Nanobody variants against a CoA-binding domain-containing protein from Bacteroidota

The site on this Bacteroidota CoA-binding domain-containing protein posed a problem of mixed chemistry: a binder had to cover aromatic and aliphatic groups on helices and loops while accommodating charges of both signs. All structures and outcomes below were computed, and none was tested experimentally.

Target sequence: METSNDKKLTVVLGASPNPERYSNMAVNRLKAKGHPVVAIGKRAATIGDTPVITDHPSLEKVDTVTMYLNPLAQKEYYDYILQLQPRRIIFNPGAENEELEQIAREHNIQPVEACTLVMLSTGQF

Starting nanobody sequence: QLQLVESGGGLVQAGGSMRLSCAASRNSDIAVMGWHRQAPGKQRELVAKIGIDFTEYADSVKGRFTISRDNTKNTVYLQMNSLKVEDTAVYYCAAQTYTGDQNYWGQGTQVTVSS

Folding the sequences together gives this model.
């Protein structure tokens, strides 16, 4: 039996209620794999039974932030991400941001350039 | 910034086959590629799309059309078999990136199916 780490609290930045968007699929796949999810987007919505919130709540023990925002849109989240103190940030394709990746390294947050959906499918999440 | 170029269209007899190609100027952040079509006087409709681990087809083309993607050439293909006069349309390549909300479109290629 291939085993992975236990449940990883994951914040999805740039979550969308549009089922054609990969951020929507990521929320669904994370939950299907048993990971707790906080989905944050531009407008209040739902993805299945998961709310998409516009708030920036304080959260304990966030393992992963998965980034679906382009670098310009990421700028307003820098302080919030540092407040969350995740173990890592996954920068999905097109979200790569050298500035935030350097900030993350300086704060002991691992930057990872990868596709979250692929990591989930291959057991590398 | 992202450019999509279609090729392969033209005239074909009903019952025939045709393959469309769409080359993208880059590939690294493209999540979904696909084909839409627009017949005269009708709205543009989805034909087929392909992502990292899924494909989707319009009901009207299932079993006749096959979408495929060659990431080494940044190219998506639409194989169209058993063509019908009703398939006559301008076919547009489309792409969506992992981030952002906009779709990218090619200029279109005419497919004409004669009886």
């Amino acid at each position: 039996m291939e085993t992975s780490n236990d449940k990883k609290l994951t914040v999805v930045l740039g979550a969308s209620p549009n089922p054609e968007r990969y951020s929507n699929m990521a929320v669904n796949r994370l939950k299907a794999k048993g990971h707790p999810v906080v989905a944050i987007g531009k407008r209040a919505a739902t993805i299945g039974d998961t709310p998409v919130i516009t708030d920036h709540p304080s959260l304990e023990k966030v393992d992963t932030v998965t980034m679906y925002l382009n670098p310009l849109a990421q700028k307003e989240y820098y302080d919030y991400i540092l407040q969350l103190q995740p173990r890592r940030i996954i920068f999905n394709p097109g979200a790569e941001n050298e500035e935030l990746e350097q900030i993350a390294r300086e704060h002991n947050i691992q930057p990872v350039e990868a596709c979250t959906l692929v990591m989930l499918s291959t057991g590398q999440f | 910034q992202l450019q999509l170029v279609e090729s392969g269209g033209g005239l074909v007899q009903a019952g025939g086959s045709m393959r469309l190609s769409c080359a993208a100027s880059r590939n690294s952040d493209i999540a979904v590629m696909g084909w839409h079509r627009q017949a005269p006087g009708k709205q543009r409709e989805l034909v087929a799309k392909i992502g990292i681990d899924f494909t989707e087809y319009a009901d009207s083309v299932k079993g006749r059309f096959t979408i495929s993607r060659d990431n080494t050439k940044n190219t998506v293909y639409l194989q169209m078999n058993s063509l019908k006069v009703e398939d006559t349309a301008v076919y547009y390549c489309a792409a969506q990136t992992y981030t952002g909300d906009q779709n990218y479109w090619g200029q279109g290629t005419q497919v004409t199916v004669s009886s």

Residues were numbered sequentially along each chain, not by an antibody scheme. Every mutation was made in the nanobody and judged against the baseline, meaning the best design up to that point.

Y98M replaced a CDR3 tyrosine that lay against target Y22, P93 and C115. Its predicted effect was to reduce binding, and the starting design remained the baseline. The variant could not be placed reliably on the target. A flexible thioether probably could not reproduce the shape and chemistry of the phenol ring.

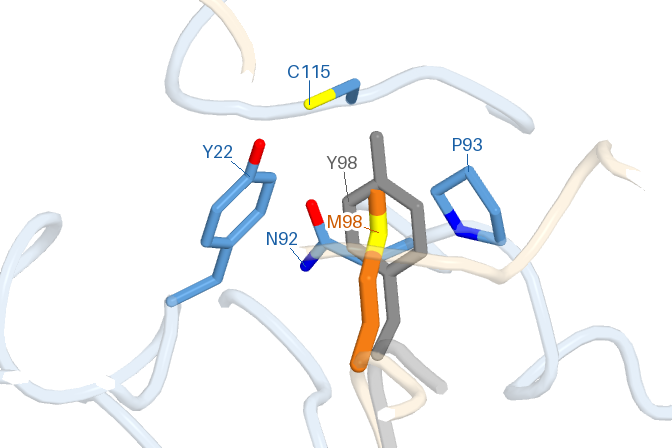
Y98M is shown with the old side chain in gray, the new one in orange, and target Y22, N92, P93 and C115 in blue. Dashes in these pictures mark polar contacts in a single prediction; some don't hold up in repeat predictions, and the text doesn't count them.

G100E added an acidic side chain to a CDR3 position whose backbone hydrogen-bonded to target R21. Relative to the baseline, predicted binding improved, and the mutation was carried forward. The glutamate showed only the same backbone bond, so direct contacts did not explain the gain. Longer-range attraction to the positively charged arginine was one possibility.

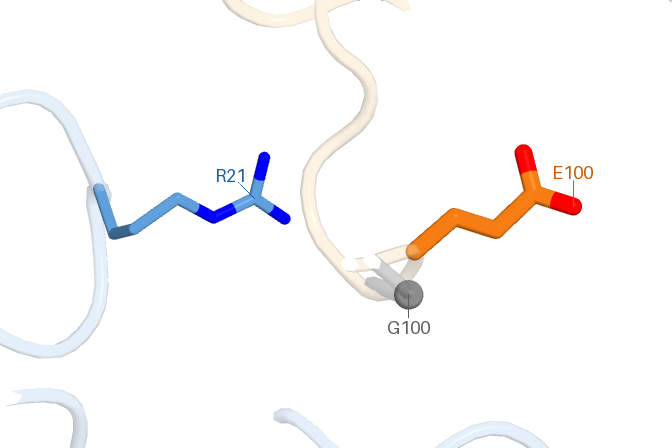
G100E is shown beside target R21.

I52V shortened a CDR2 residue that touched target Y22 and V118 and made a backbone hydrogen bond to Y22. Modelled binding was enhanced, and the variant became the baseline. Valine preserved these contacts, while neighbouring binder D53 gained a hydrogen bond to target S121. The smaller side chain may have let the loop settle more favourably against the helix.

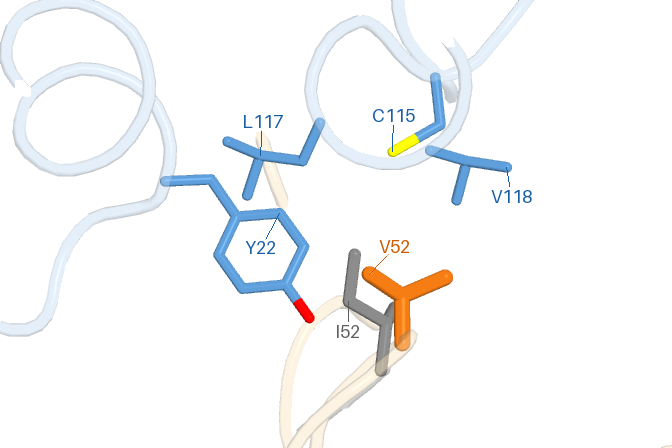
I52V is shown with target Y22, C115, L117 and V118.

V32I enlarged a CDR1 valine that rested on target Y22. Modelled in the complex, the variant seemed no different as a binder, so valine was retained. Isoleucine also touched Y22, and its extra carbon apparently added little. Elsewhere, binder D101 lost a salt bridge to target K42.

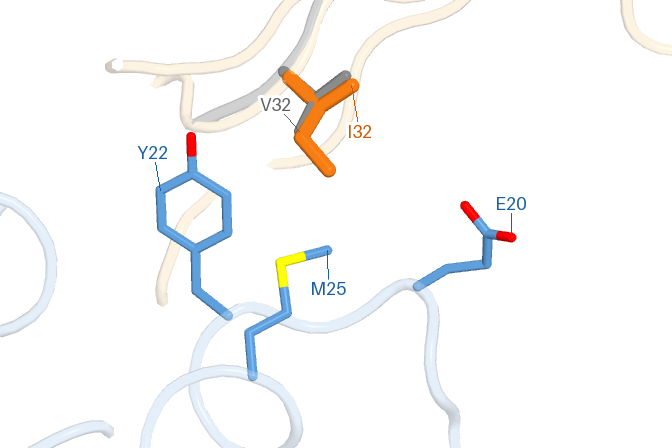
V32I is shown with target E20, Y22 and M25.

D53E lengthened the CDR2 aspartate that formed a salt bridge with target R29 and a hydrogen bond with S121. Once it was made, the predicted interaction was severely undermined, and aspartate was kept. No dependable bound arrangement emerged. Because the charge was unchanged, the result suggested that the reach of the carboxylate mattered.

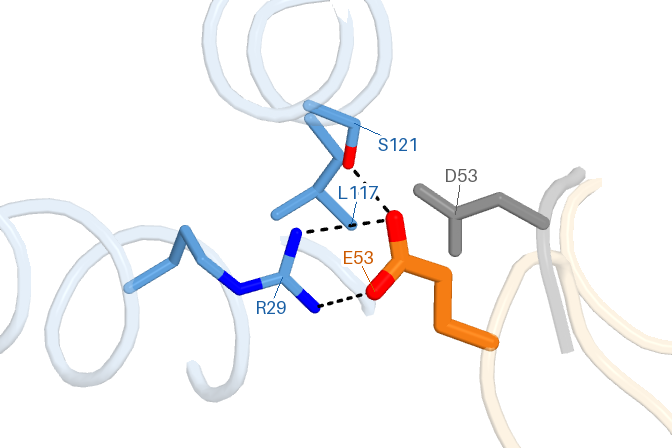
D53E is shown with target R29, L117 and S121.

Q96T exchanged a CDR3 glutamine, hydrogen-bonded to target E20, for a shorter, branched residue. Introducing it raised the predicted affinity, and it joined the baseline. Threonine lay against E20 and hydrogen-bonded to its backbone. Binder K49 also came to rest on E20, and binder Y98 gained a backbone hydrogen bond to target R21 and contact with Y68. A closer fit around this target loop probably outweighed the loss of the salt bridge between binder D101 and target K42.

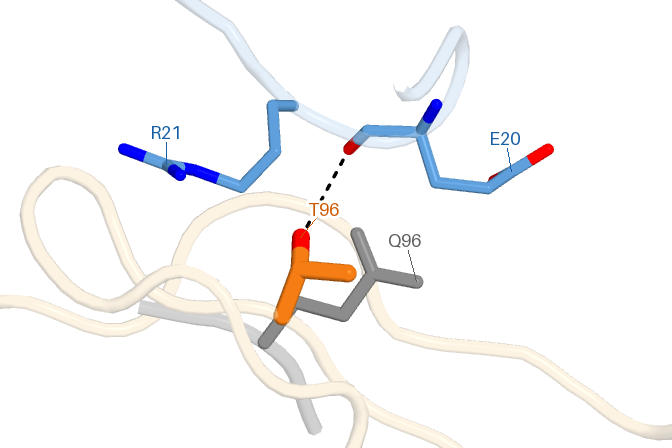
Q96T is shown with target E20 and R21.

V52F put an aromatic ring where valine touched target Y22, L117 and V118. The computed effect was weaker binding, so valine stayed. Phenylalanine kept those contacts and the backbone bond to Y22 and also reached target S121, but binder F54 lost contact with target Y22, as did binder Y98 with target N92. The added bulk seemed to disturb packing elsewhere.

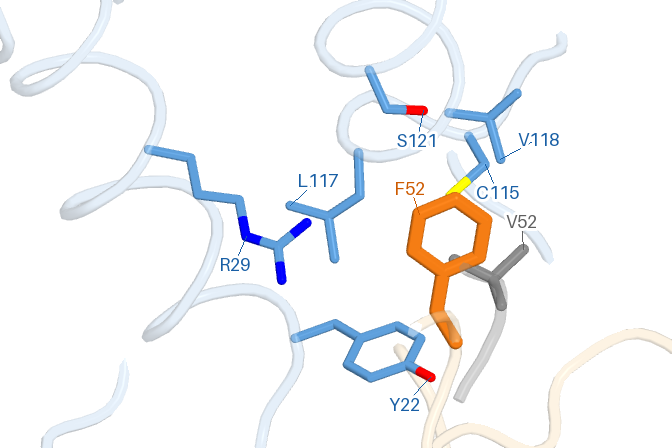
V52F is shown with target Y22, R29, C115, L117, V118 and S121.

Y98F removed the hydroxyl from a tyrosine that now contacted target Y22, Y68, N92, P93 and C115, with a backbone bond to R21. Predicted binding fell far below that of the baseline, and the variant was set aside. Its position on the target was uncertain. The hydroxyl therefore appeared important, although the tyrosine's contacts included no side-chain hydrogen bond to explain why.

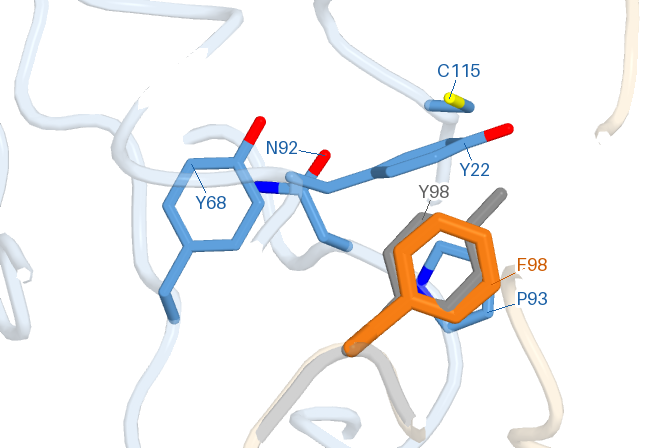
Y98F is shown with target Y22, Y68, N92, P93 and C115.

E100S substituted a small neutral residue for the glutamate whose backbone bonded to target R21. Modelled binding was diminished, and glutamate was retained. Serine made the same backbone bond, which pointed to the missing negative charge as a likely cause.

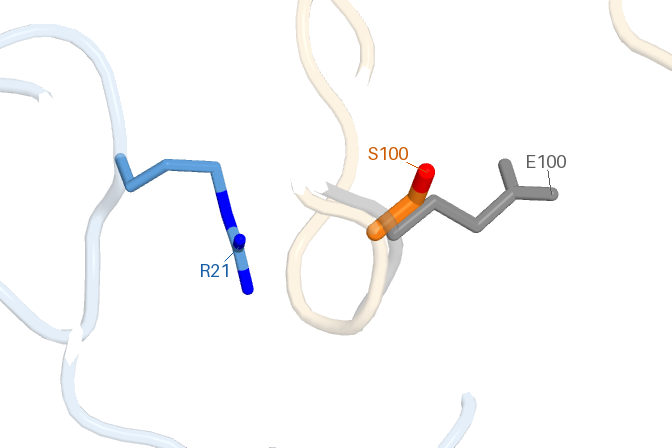
E100S is shown beside target R21.

E100R reversed the charge at that same R21-bonded position. In the model the variant seemed a far weaker binder, and it was not adopted. No trustworthy complex was obtained. Repulsion between the new arginine and target R21 would fit the earlier results at this position.

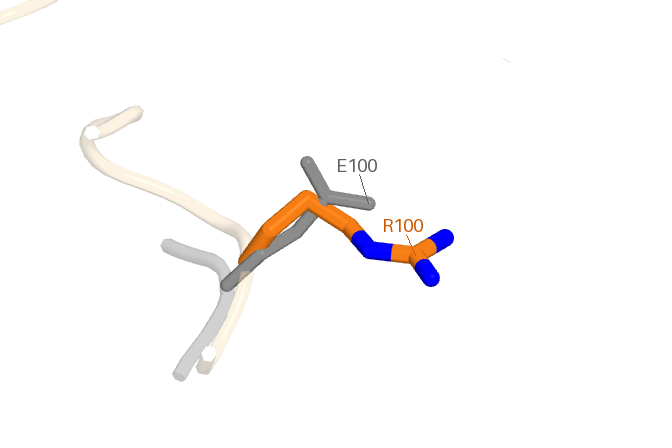
E100R is laid onto the baseline pose, with no target residue near enough to be drawn.

D101N converted to an amide the CDR3 carboxylate that hydrogen-bonded to target S16 and formed a salt bridge with R21. With this change the predicted interaction was greatly weakened, and the baseline stood. The variant had no well-defined binding mode. Asparagine is about the size of aspartate, so loss of the ion pair was the likeliest explanation.

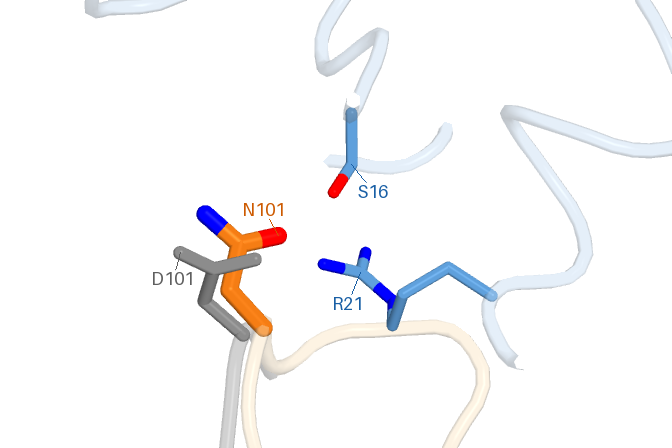
D101N is laid onto the baseline pose beside target S16 and R21.

T99I replaced the hydroxyl with an ethyl group in a CDR3 threonine nestled among target Y68, L69, N70, G94 and A95. Introducing it lowered the expected affinity, and threonine was kept. Isoleucine no longer touched L69 or A95. Binder N103 gained a hydrogen bond to target R21, but binder K49 and T96 lost their packing against target E20, and T96 its hydrogen bond there. The larger, nonpolar side chain may have shifted the whole loop.

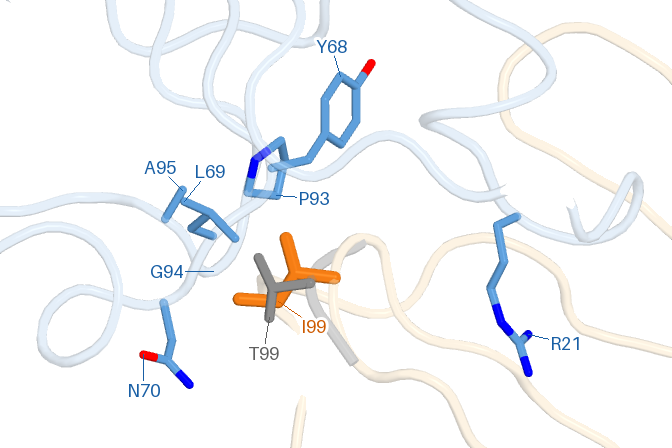
T99I is shown with target R21, Y68, L69, N70, P93, G94 and A95.

D101R placed a long cation where aspartate engaged target S16 and R21. Its predicted effect was to reduce binding sharply, and it was not carried forward. The new contacts could not be assigned with any certainty. As with asparagine, the salt bridge was presumably forfeited, here with like charges also brought together.

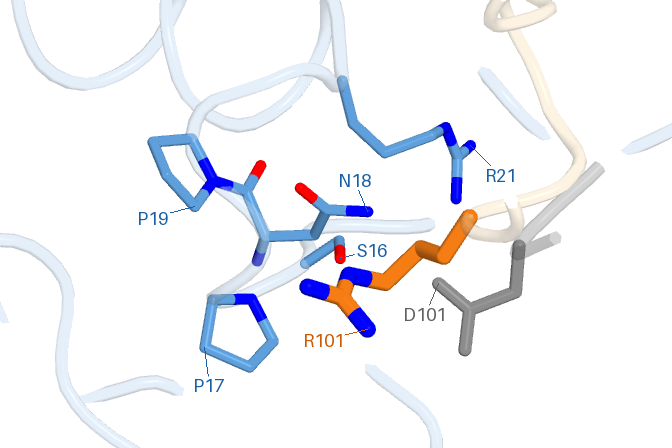
D101R is laid onto the baseline pose near target S16, P17, N18, P19 and R21.

Y98R exchanged the ring lying among target Y22, Y68, N92, P93 and C115 for a flexible, charged side chain. Computed binding was much poorer than that of the baseline, so tyrosine remained. No credible docking geometry was found. Arginine probably fitted this uncharged patch badly and brought a positive charge near target R21.

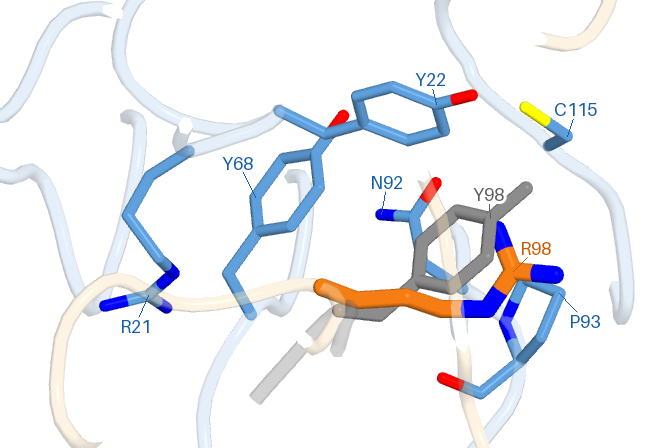
Y98R is laid onto the baseline pose among target R21, Y22, Y68, N92, P93 and C115.

E100D shortened the acidic residue whose backbone bonded to target R21. Modelled binding was essentially unaffected, and glutamate stayed in the baseline. Aspartate kept the backbone bond, and binder D101 regained its salt bridge to target K42 without evident benefit. Charge appeared to matter more than length at position 100.

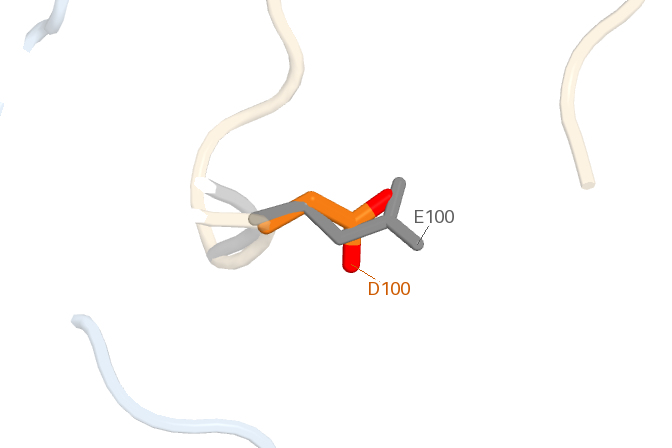
E100D is shown with no target residue near enough to be drawn.

A31D introduced a carboxylate at a CDR1 alanine that sat against target Y22 and made a backbone hydrogen bond to it. The modelled variant seemed a much weaker binder, and alanine was retained. Its placement on the target was unresolved. Aspartate may have been too large for the space, with repulsion from nearby target E20 a possible further cost.

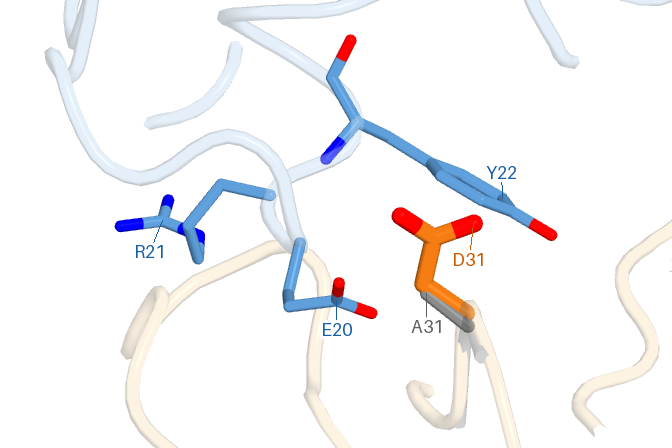
A31D is laid onto the baseline pose near target E20, R21 and Y22.

A31V gave the same Y22-facing position a branched, nonpolar side chain. Once it was made, the predicted interaction was severely impaired, leaving the baseline unchanged. This variant also lacked a reliable bound structure. Since charged and nonpolar replacements both fared badly, limited room was the simplest inference.

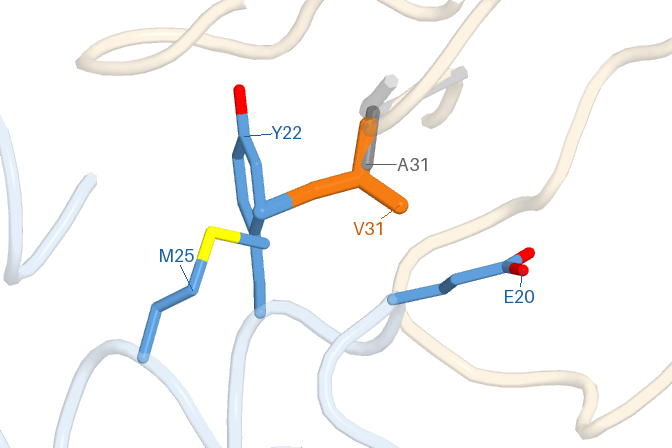
A31V is shown with target E20, Y22 and M25.

The best design overall combined I52V, Q96T and G100E. It was predicted to bind far better than the starting nanobody, and its interface was modelled with confidence.

Final nanobody sequence: QLQLVESGGGLVQAGGSMRLSCAASRNSDIAVMGWHRQAPGKQRELVAKIGVDFTEYADSVKGRFTISRDNTKNTVYLQMNSLKVEDTAVYYCAATTYTEDQNYWGQGTQVTVSS

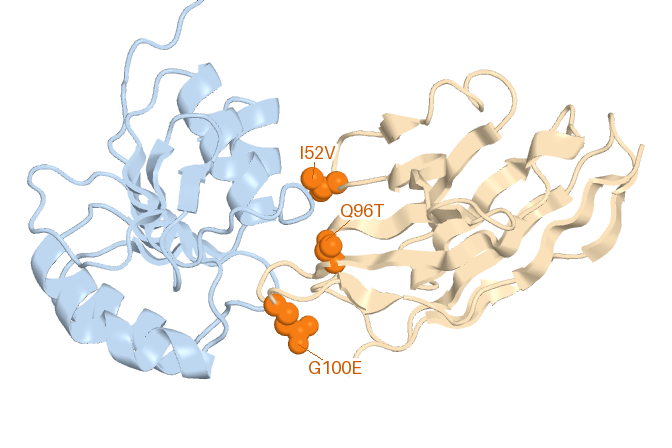
The final complex is shown with the target in pale blue, the binder in pale orange, and the side chains changed by I52V, Q96T and G100E as orange spheres.

Overall, the predictions favoured a binder that surrounded target Y22 with A31, V32, V52, F54 and Y98. Among the residues tried, position 31 needed the small alanine, 32 accepted valine or isoleucine, 52 did best with valine, and 98 needed tyrosine, hydroxyl included. Threonine was preferred at binder 96, which shared target E20 with binder K49, and at 99, against the target loops bearing Y68 and G94. The target's arginines called for acidic partners: aspartate at binder 53 for R29, aspartate at 101 for R21, and either acid at 100. The changes predicted to be worth avoiding were added bulk at 31, 52 or 99, a longer acid at 53, replacement of tyrosine at 98, and neutral or positive side chains at 100 and 101.